Researcher: The target is an SRPBCC family protein from Thermoleophilia: MLGFSVLERSVTLDAPIDEVFRFHLDTRNAPLISPGNNEFVEIAGDFPVHLGSFVRLRVRQKPMPFAQTWVVRIADLEEPTLVTDVAERSPFAYWRHEHHFASDAAGGTVMTDHLEYRLPLGPLGVLADRLLVRHMLDRIFTERHRRTREHFATAP

The starting minibinder is: MRSEERLEELIDYLSPEDRRIVEALFALARDEIDRRASNDDERDQLIDELAEQFFQLAQFLFQSQ

Folding the sequences together gives this model.
């Protein structure tokens, strides 16, 4: 309960809920909605994902020469309203990312990212979160939402 | 390659403001390690582990630049 931070962001997408949900079951779609300097060196898993699936990602943030490894597990999956990934390997001490989907009155989808996270390094991690990490995560998710909206606005 | 060297390379990619924050946070953590470490080997290991954690986090956050 105590000891994690929460970031929550919503975006309205011009696509039906089943299409949006299905898009999020295939992690190979991540490059389409990730910040533009991300190079996905590896996306490994069985797609579409199911409850208990593991996905391994290796991502390089251009122009840096280094790749970073994430391993996530699909902890919740309720079609078409919920997909949750929990990091088993990441830069964070705790990372739980819930994707919530709901139909809107216009036939589109409201997608809400609910992120729970904690940094390593105890009290220093709390300070890093206040000074830097919270604001940078906010920008990351804002950019992801912009790209997701653009993806569905142009999809045939 | 040592984690501290990788962190030093990463810092060169950051904006000046983000660089100052990362450097300040690392310096605070390093000061705490200096106070707690029993000998030079323990100190060096703890600093390398700290540098690895800072590197992994800062690399991820660079995508917000």
């Amino acid at each position: 309960m105590l000891g994690f931070s929460v970031l929550e962001r919503s975006v309205t997408l011009d696509a039906p809920i089943d299409e949006v949900f299905r898009f999020h079951l295939d992690t190979r779609n991540a490059p389409l909605i990730s910040p533009g300097n991300n190079e996905f060196v590896e996306i490994a898993g069985d797609f579409p994902v199911h409850l208990g699936s593991f996905v391994r990602l290796r991502v390089r943030q251009k122009p840096m020469p280094f790749a970073q490894t994430w391993v996530v597990r699909i902890a919740d999956l309720e079609e078409p309203t919920l997909v949750t990934d929990v990091a088993e390997r990441s830069p964070f001490a705790y990372w739980r990312h819930e994707h919530h989907f709901a139909s809107d009155a216009a036939g589109g989808t409201v997608m809400t990212d609910h992120l729970e996270y904690r940094l390593p390094l105890g009290p220093l991690g709390v300070l890093a979160d206040r000074l830097l990490v919270r604001h940078m995560l906010d920008r990351i998710f804002t950019e992801r939402h912009r790209r997701t909206r653009e993806h569905f606005a142009t999809a045939p | 390659m040592r984690s501290e060297e990788r962190l030093e390379e990463l810092i060169d990619y950051l904006s000046p403001e983000d660089r100052r924050i990362v450097e300040a946070l690392f310096a605070l953590a390093r000061d705490e390690i200096d106070r707690r470490a029993s000998n030079d080997d323990e100190r060096d290991q703890l600093i390398d582990e700290l540098a690895e954690q800072f590197f992994q986090l800062a690399q991820f956050l660079f995508q917000s630049q």

Modeller: Every structure and outcome here is a computed prediction, not a measurement.

Researcher: Binder Arg6, in helix 1, rests against target Phe66. After Arg6Met, how well is the mutant expected to bind?

Modeller: Probably about as well as before, so the parent sequence stays. Met6 still meets target Phe66, though binder Glu9 and Gln59 stop packing there. The arginine's charge seems dispensable.

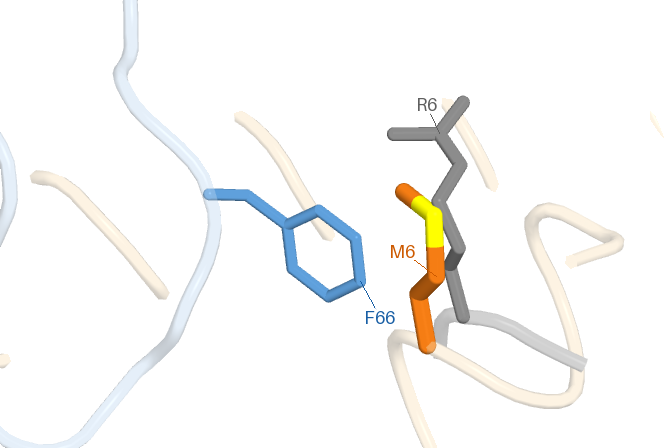
Arg6Met beside target Phe66, with the old side chain gray, the new one orange and the target blue. Throughout, dashed lines are the polar contacts of just the one model drawn; a bond that most other predictions lack is treated as absent in the text.

Researcher: In helix 3, Phe60 contacts target Trp70, Phe92, Trp95, Leu137 and Ile140, while Phe62 contacts target Pro63 and Met64. Where does Phe60Leu+Phe62Leu land relative to the parent sequence?

Modeller: On par in the prediction, and it is not kept. Leu60 shifts to target Pro91, Phe92 and Met136. Leu62 meets target Gln61 and makes a backbone hydrogen bond to Asn37. These new contacts may offset the lost aromatic packing.

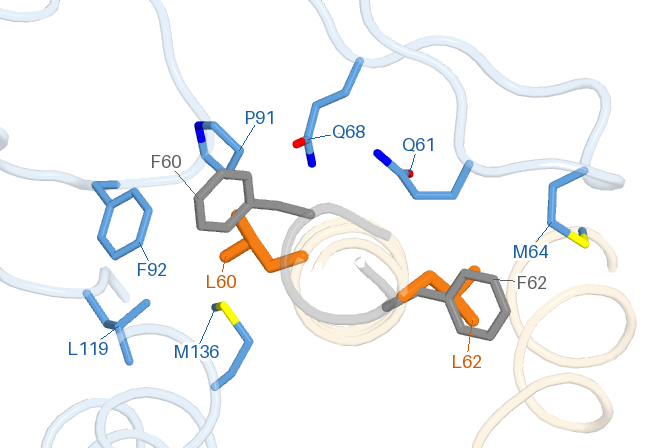
Phe60Leu+Phe62Leu with target Gln61, Met64, Pro91, Phe92 and Met136.

Researcher: Also in helix 3, Gln56 hydrogen-bonds to target Gln68 and touches Pro91. Binder Gln59 hydrogen-bonds to target Gln61 and the Phe66 backbone. What is your verdict on Gln56Arg+Gln59Ser?

Modeller: Unfavourable; predicted binding drops sharply. The mutant cannot be placed reliably, so its contacts are unknown. A glutamine amide both donates and accepts hydrogen bonds, whereas arginine's side chain only donates, and serine may be too short.

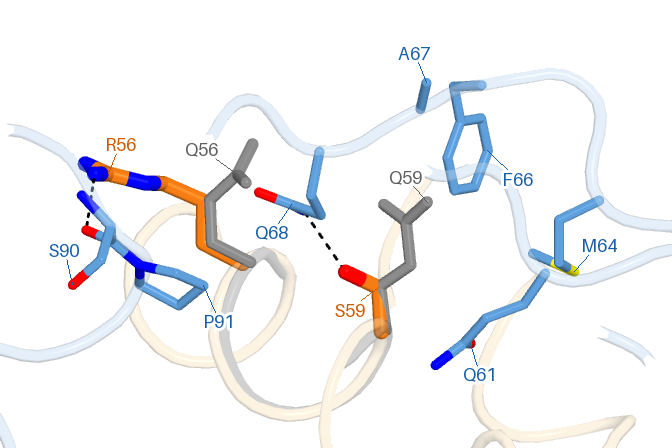
Gln56Arg+Gln59Ser with target Gln61, Phe66, Gln68 and Pro91.

Researcher: Gln56Ile+Gln59Met makes the same two hydrogen-bonding residues hydrophobic. Is binding impaired?

Modeller: Yes, severely in the prediction, again without a dependable pose. Neither side chain can reproduce an amide's hydrogen bonds, a plausible cause, although the two effects cannot be separated.

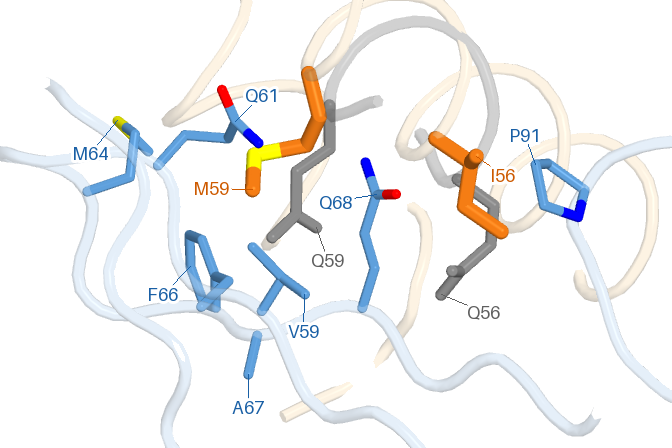
Gln56Ile+Gln59Met near target Gln61, Phe66, Gln68 and Pro91.

Researcher: Binder Phe55 lies against target Phe66, and binder Leu61 against the target's helical Val133, Met136 and Leu137. Is Phe55Leu+Leu61Val better, worse or a tie?

Modeller: Worse, as modelled, with its placement uncertain. Both edits keep hydrophobic character but shrink the side chain, so reach may matter at one or both sites.

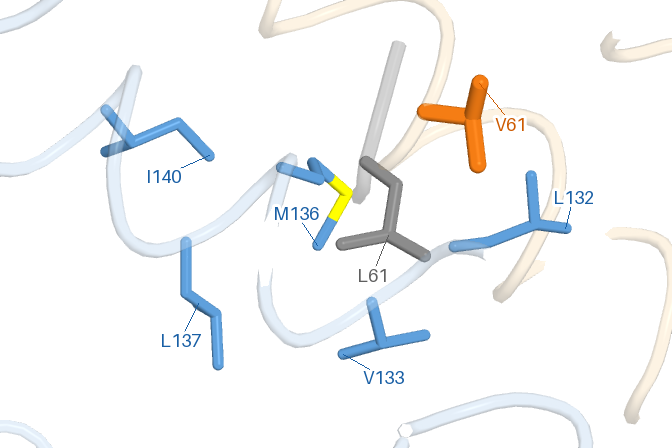
Leu61Val with target Val133, Met136 and Leu137.

Researcher: Gln59Trp alone replaces the amide that bonds to target Gln61 and Phe66. Stronger binder, weaker binder or no change?

Modeller: A much weaker predicted binder, with no trustworthy pose. This single edit shows that position 59 is sensitive in itself. The indole probably sacrifices hydrogen bonding and may crowd the target loop.

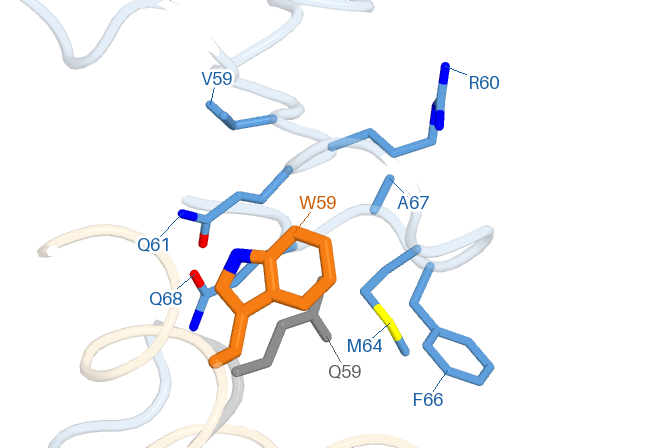
Gln59Trp amid target Gln61, Met64, Phe66 and Gln68.

Researcher: Leu28, in helix 2, only grazes target Leu127, while binder Phe62 covers target Pro63 and Met64. How well should Leu28Ile+Phe62Val bind?

Modeller: Probably less well than before, and the prediction leaves its contacts unresolved. Leucine at 62 is tolerated in the earlier pair, so losing the ring is an incomplete explanation. Valine may be too short, and both new residues are beta-branched, which helices tend to disfavour.

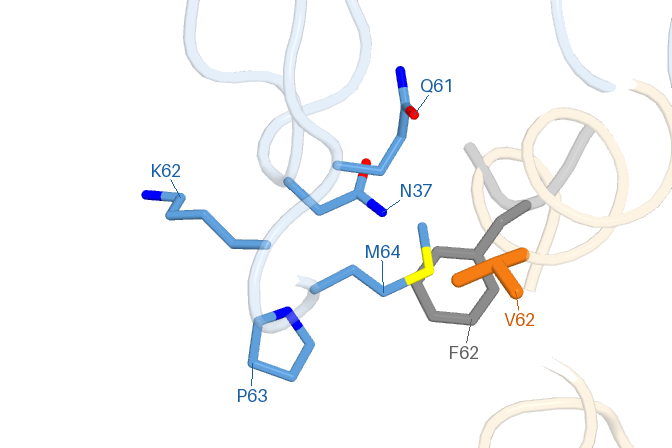
Phe62Val with target Asn37, Gln61, Pro63 and Met64.

Researcher: Leu25, in helix 2, touches target Leu127 and Ala128, and binder Gln59 bonds to target Gln61 and Phe66. Where does Leu25Ile+Gln59Thr land against the parent sequence?

Modeller: Below it in the prediction, without a clear binding position. Threonine is polar but may lack glutamine's reach. That fits the other replacements at 59, though Leu25Ile could contribute.

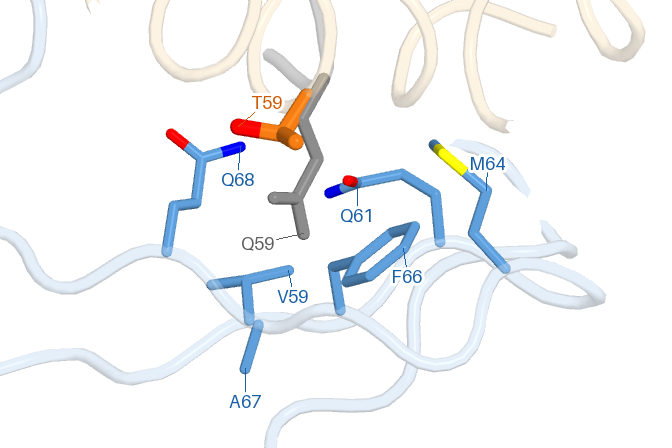
Gln59Thr near target Gln61, Phe66 and Gln68.

Researcher: Tyr13, in helix 1, leans on target Pro63 and Met64. Asp18, in helix 2, brushes target Leu132 and Met136. What is the verdict on Tyr13Lys+Asp18Phe?

Modeller: Strongly unfavourable for predicted binding, and no reliable pose emerges. Lysine may cover that nonpolar loop poorly, or phenylalanine may be too bulky at 18.

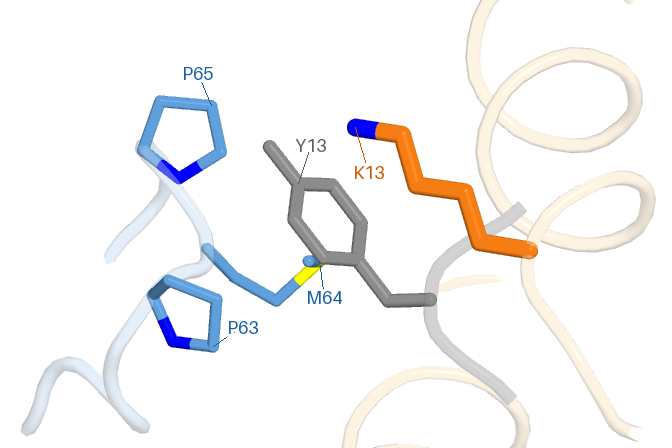
Tyr13Lys beside target Pro63, Met64 and Pro65.

Researcher: Leu57, in helix 3, sits against target loop residues Phe92 and Leu119. Does Leu57Ile impair binding?

Modeller: Not at all; predicted binding is enhanced, and this becomes the parent sequence. Ile57 keeps both partners and adds target Pro91, so branching nearer the backbone may fit this surface better. Binder Ile21, Leu25 and Gln63 also gain contacts, while Phe60 loses some.

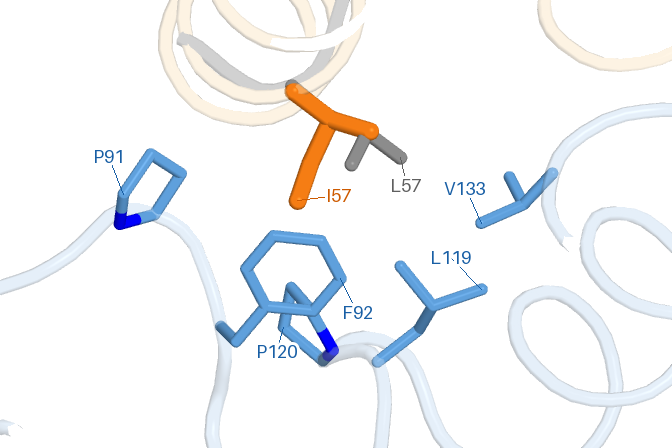
Leu57Ile with target Pro91, Phe92 and Leu119.

Researcher: Tyr13Lys+Gln56Glu changes the ring on target Pro63 and Met64, and the amide bonded to target Gln68. Better, worse or a tie?

Modeller: Far worse in the prediction, with no settled placement. Glutamate keeps glutamine's shape but adds charge and loses the side-chain hydrogen-bond donor. Both mutants containing Lys13 fare badly, however, so either edit could be responsible.

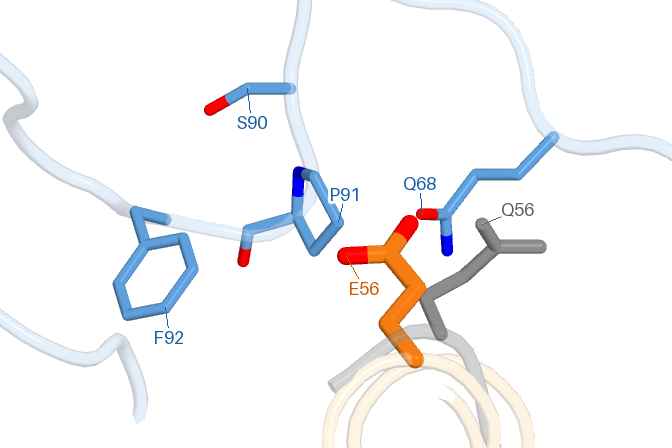
Gln56Glu laid onto the earlier design's pose, near target Gln68 and Pro91.

Researcher: Binder Asp18 now touches target Leu132. Binder Gln63 hydrogen-bonds to target Asn38 and contacts Pro35, Gln61 and Ile140. Is Asp18Trp+Gln63Glu stronger, weaker or unchanged?

Modeller: Much weaker, as computed, and too uncertain in position to assign contacts. Partly burying a charge at 63 could be costly, as could fitting a large ring at 18.

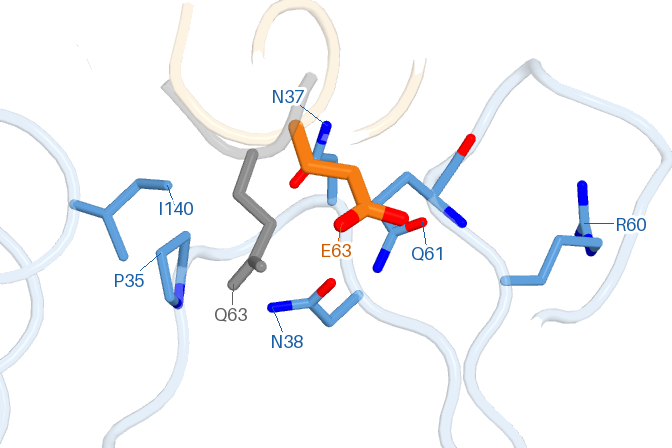
Gln63Glu laid onto the earlier design's pose, with target Pro35, Asn38, Gln61 and Ile140.

Researcher: Glu9, in helix 1, skims target Pro65 and Phe66, and Leu50, in helix 3, meets target Leu121. After Glu9Ile+Leu50Ala, how well is it expected to bind?

Modeller: Probably better than before, and both edits join the parent sequence. Ile9 packs against target Phe66, Ala50 has no lasting target contact, and binder Ile57 loses target Phe92. Added hydrophobic cover at 9 may outweigh those losses, or alanine may help by favouring the helix.

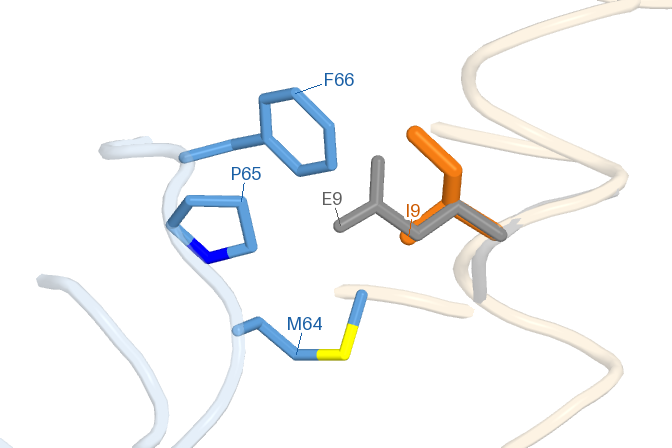
Glu9Ile beside target Met64, Pro65 and Phe66.

Researcher: Binder Tyr13 contacts target Pro63 and Met64, and binder Phe55 contacts Phe66 in the same target loop. Where does Tyr13Leu+Phe55Ile land?

Modeller: Far below the parent sequence in the prediction. Leu13 retains only target Met64, Ile55 makes no consistent contact, and binder Ile9 loses target Phe66. Despite some gains elsewhere, the smaller side chains seem to loosen the hold on this loop.

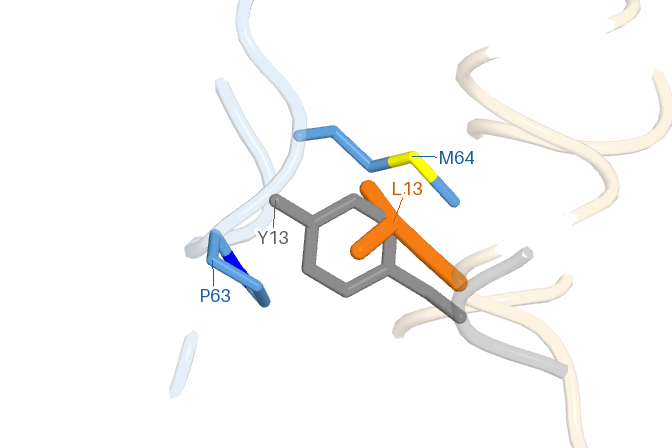
Tyr13Leu with target Pro63 and Met64.

Researcher: Gln56Ile+Leu61Met alters the partner of target Gln68 and the leucine against target Val133, Met136 and Leu137. Your verdict?

Modeller: Unfavourable; expected binding falls steeply, and the pose is unreliable. Losing the amide at 56 is a likely cause, consistent with the earlier mutants, but methionine's effect is not isolated.

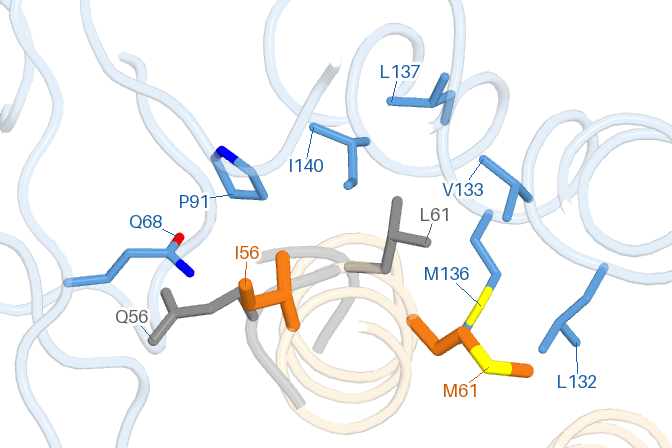
Gln56Ile+Leu61Met laid onto the earlier design's pose, with target Gln68, Pro91, Val133, Met136 and Leu137.

Researcher: Ser64, near the binder's C-terminus, contacts target Met136, Arg139 and Ile140. Is binding impaired by Ser64Trp?

Modeller: Yes, greatly, according to the prediction. Trp64 keeps target Ile140 and reaches Ser34 and Pro35. Binder Gln63 stops packing against target Pro35 and Asn38, and binder Phe62 loses a backbone hydrogen bond to target Asn37. The large ring appears to displace its neighbours.

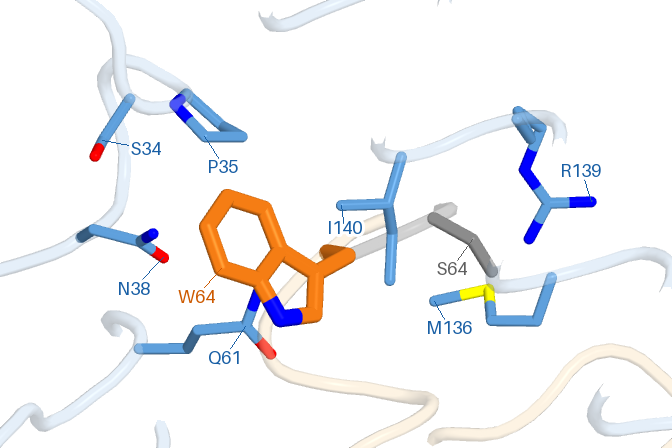
Ser64Trp among target Ser34, Pro35, Asn38, Met136, Arg139 and Ile140.

Researcher: Binder Gln56 bonds to target Gln68, and binder Ile57 now touches target Pro91, Leu119 and Pro120. Is Gln56Phe+Ile57Leu stronger, weaker or unchanged?

Modeller: Much weaker, as modelled. Phe56 touches target Pro91 but loses the hydrogen bonds, and Leu57 only grazes target Ala128 and Val133. Binder Phe60 also loses target Trp95. Removing the amide and undoing a favourable edit probably both contribute.

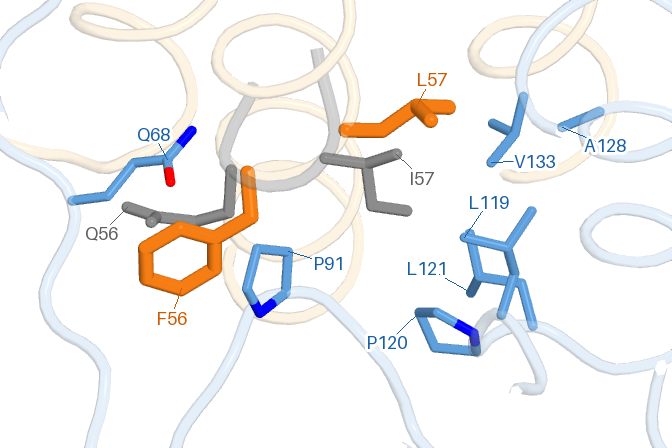
Gln56Phe+Ile57Leu with target Gln68, Pro91, Leu119, Ala128 and Val133.

Researcher: Binder Asp18 rests on target Leu132, and binder Ser64 on target Met136, Arg139 and Ile140. Is Asp18Leu+Ser64Ala better, worse or a tie?

Modeller: Better in the prediction, and both edits are kept. Leu18 stays on target Leu132, Ala64 retains target Met136 and Ile140, and binder Ile57 regains target Phe92 while losing Pro120. Modestly sized nonpolar side chains plausibly suit these hydrophobic partners, though neither edit can take sole credit.

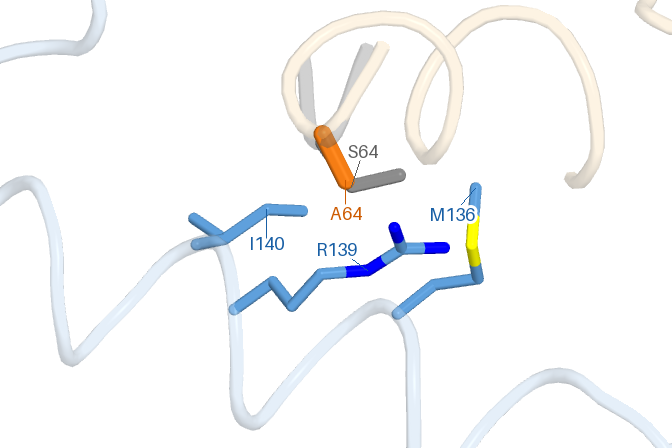
Ser64Ala beside target Met136, Arg139 and Ile140.

Researcher: Which design is best overall?

Modeller: Glu9Ile+Asp18Leu+Leu50Ala+Leu57Ile+Ser64Ala, predicted to be far better than the start, with a confidently modelled interface: MRSEERLEILIDYLSPELRRIVEALFALARDEIDRRASNDDERDQLIDEAAEQFFQIAQFLFQAQ

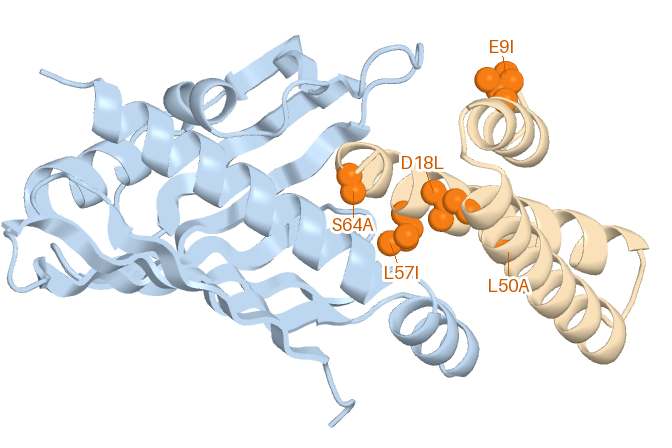
The final complex, with the target pale blue, the binder pale orange and side chains that differ from the start as orange spheres.

Researcher: What does this target want from a binder?

Modeller: The predictions favour broad hydrophobic contact with well-placed amides, mostly on helix 3. Binder Gln56, Gln59 and Gln63 hydrogen-bond to target Gln68, the Phe66 backbone and Asn38, respectively. Every mutant replacing one fares worse, though only 59 is changed alone.

Among them, isoleucine is favoured at 57, against target Pro91, Phe92 and Leu119. Binder Phe60 meets the target's aromatic cluster and Leu61 its hydrophobic helix, with leucines tolerated together at 60 and 62. Binder Tyr13 and Phe55 seem best left aromatic against the target loop from Pro63 to Phe66. Around the edges, paired edits support Ile9 with Ala50, and Leu18 with Ala64.

The predictions most directly discourage tryptophan at 59 or 64. On the less certain evidence of pairs, they also argue against charges at 13, 56 or 63, large rings at 18, and valine at 61 or 62.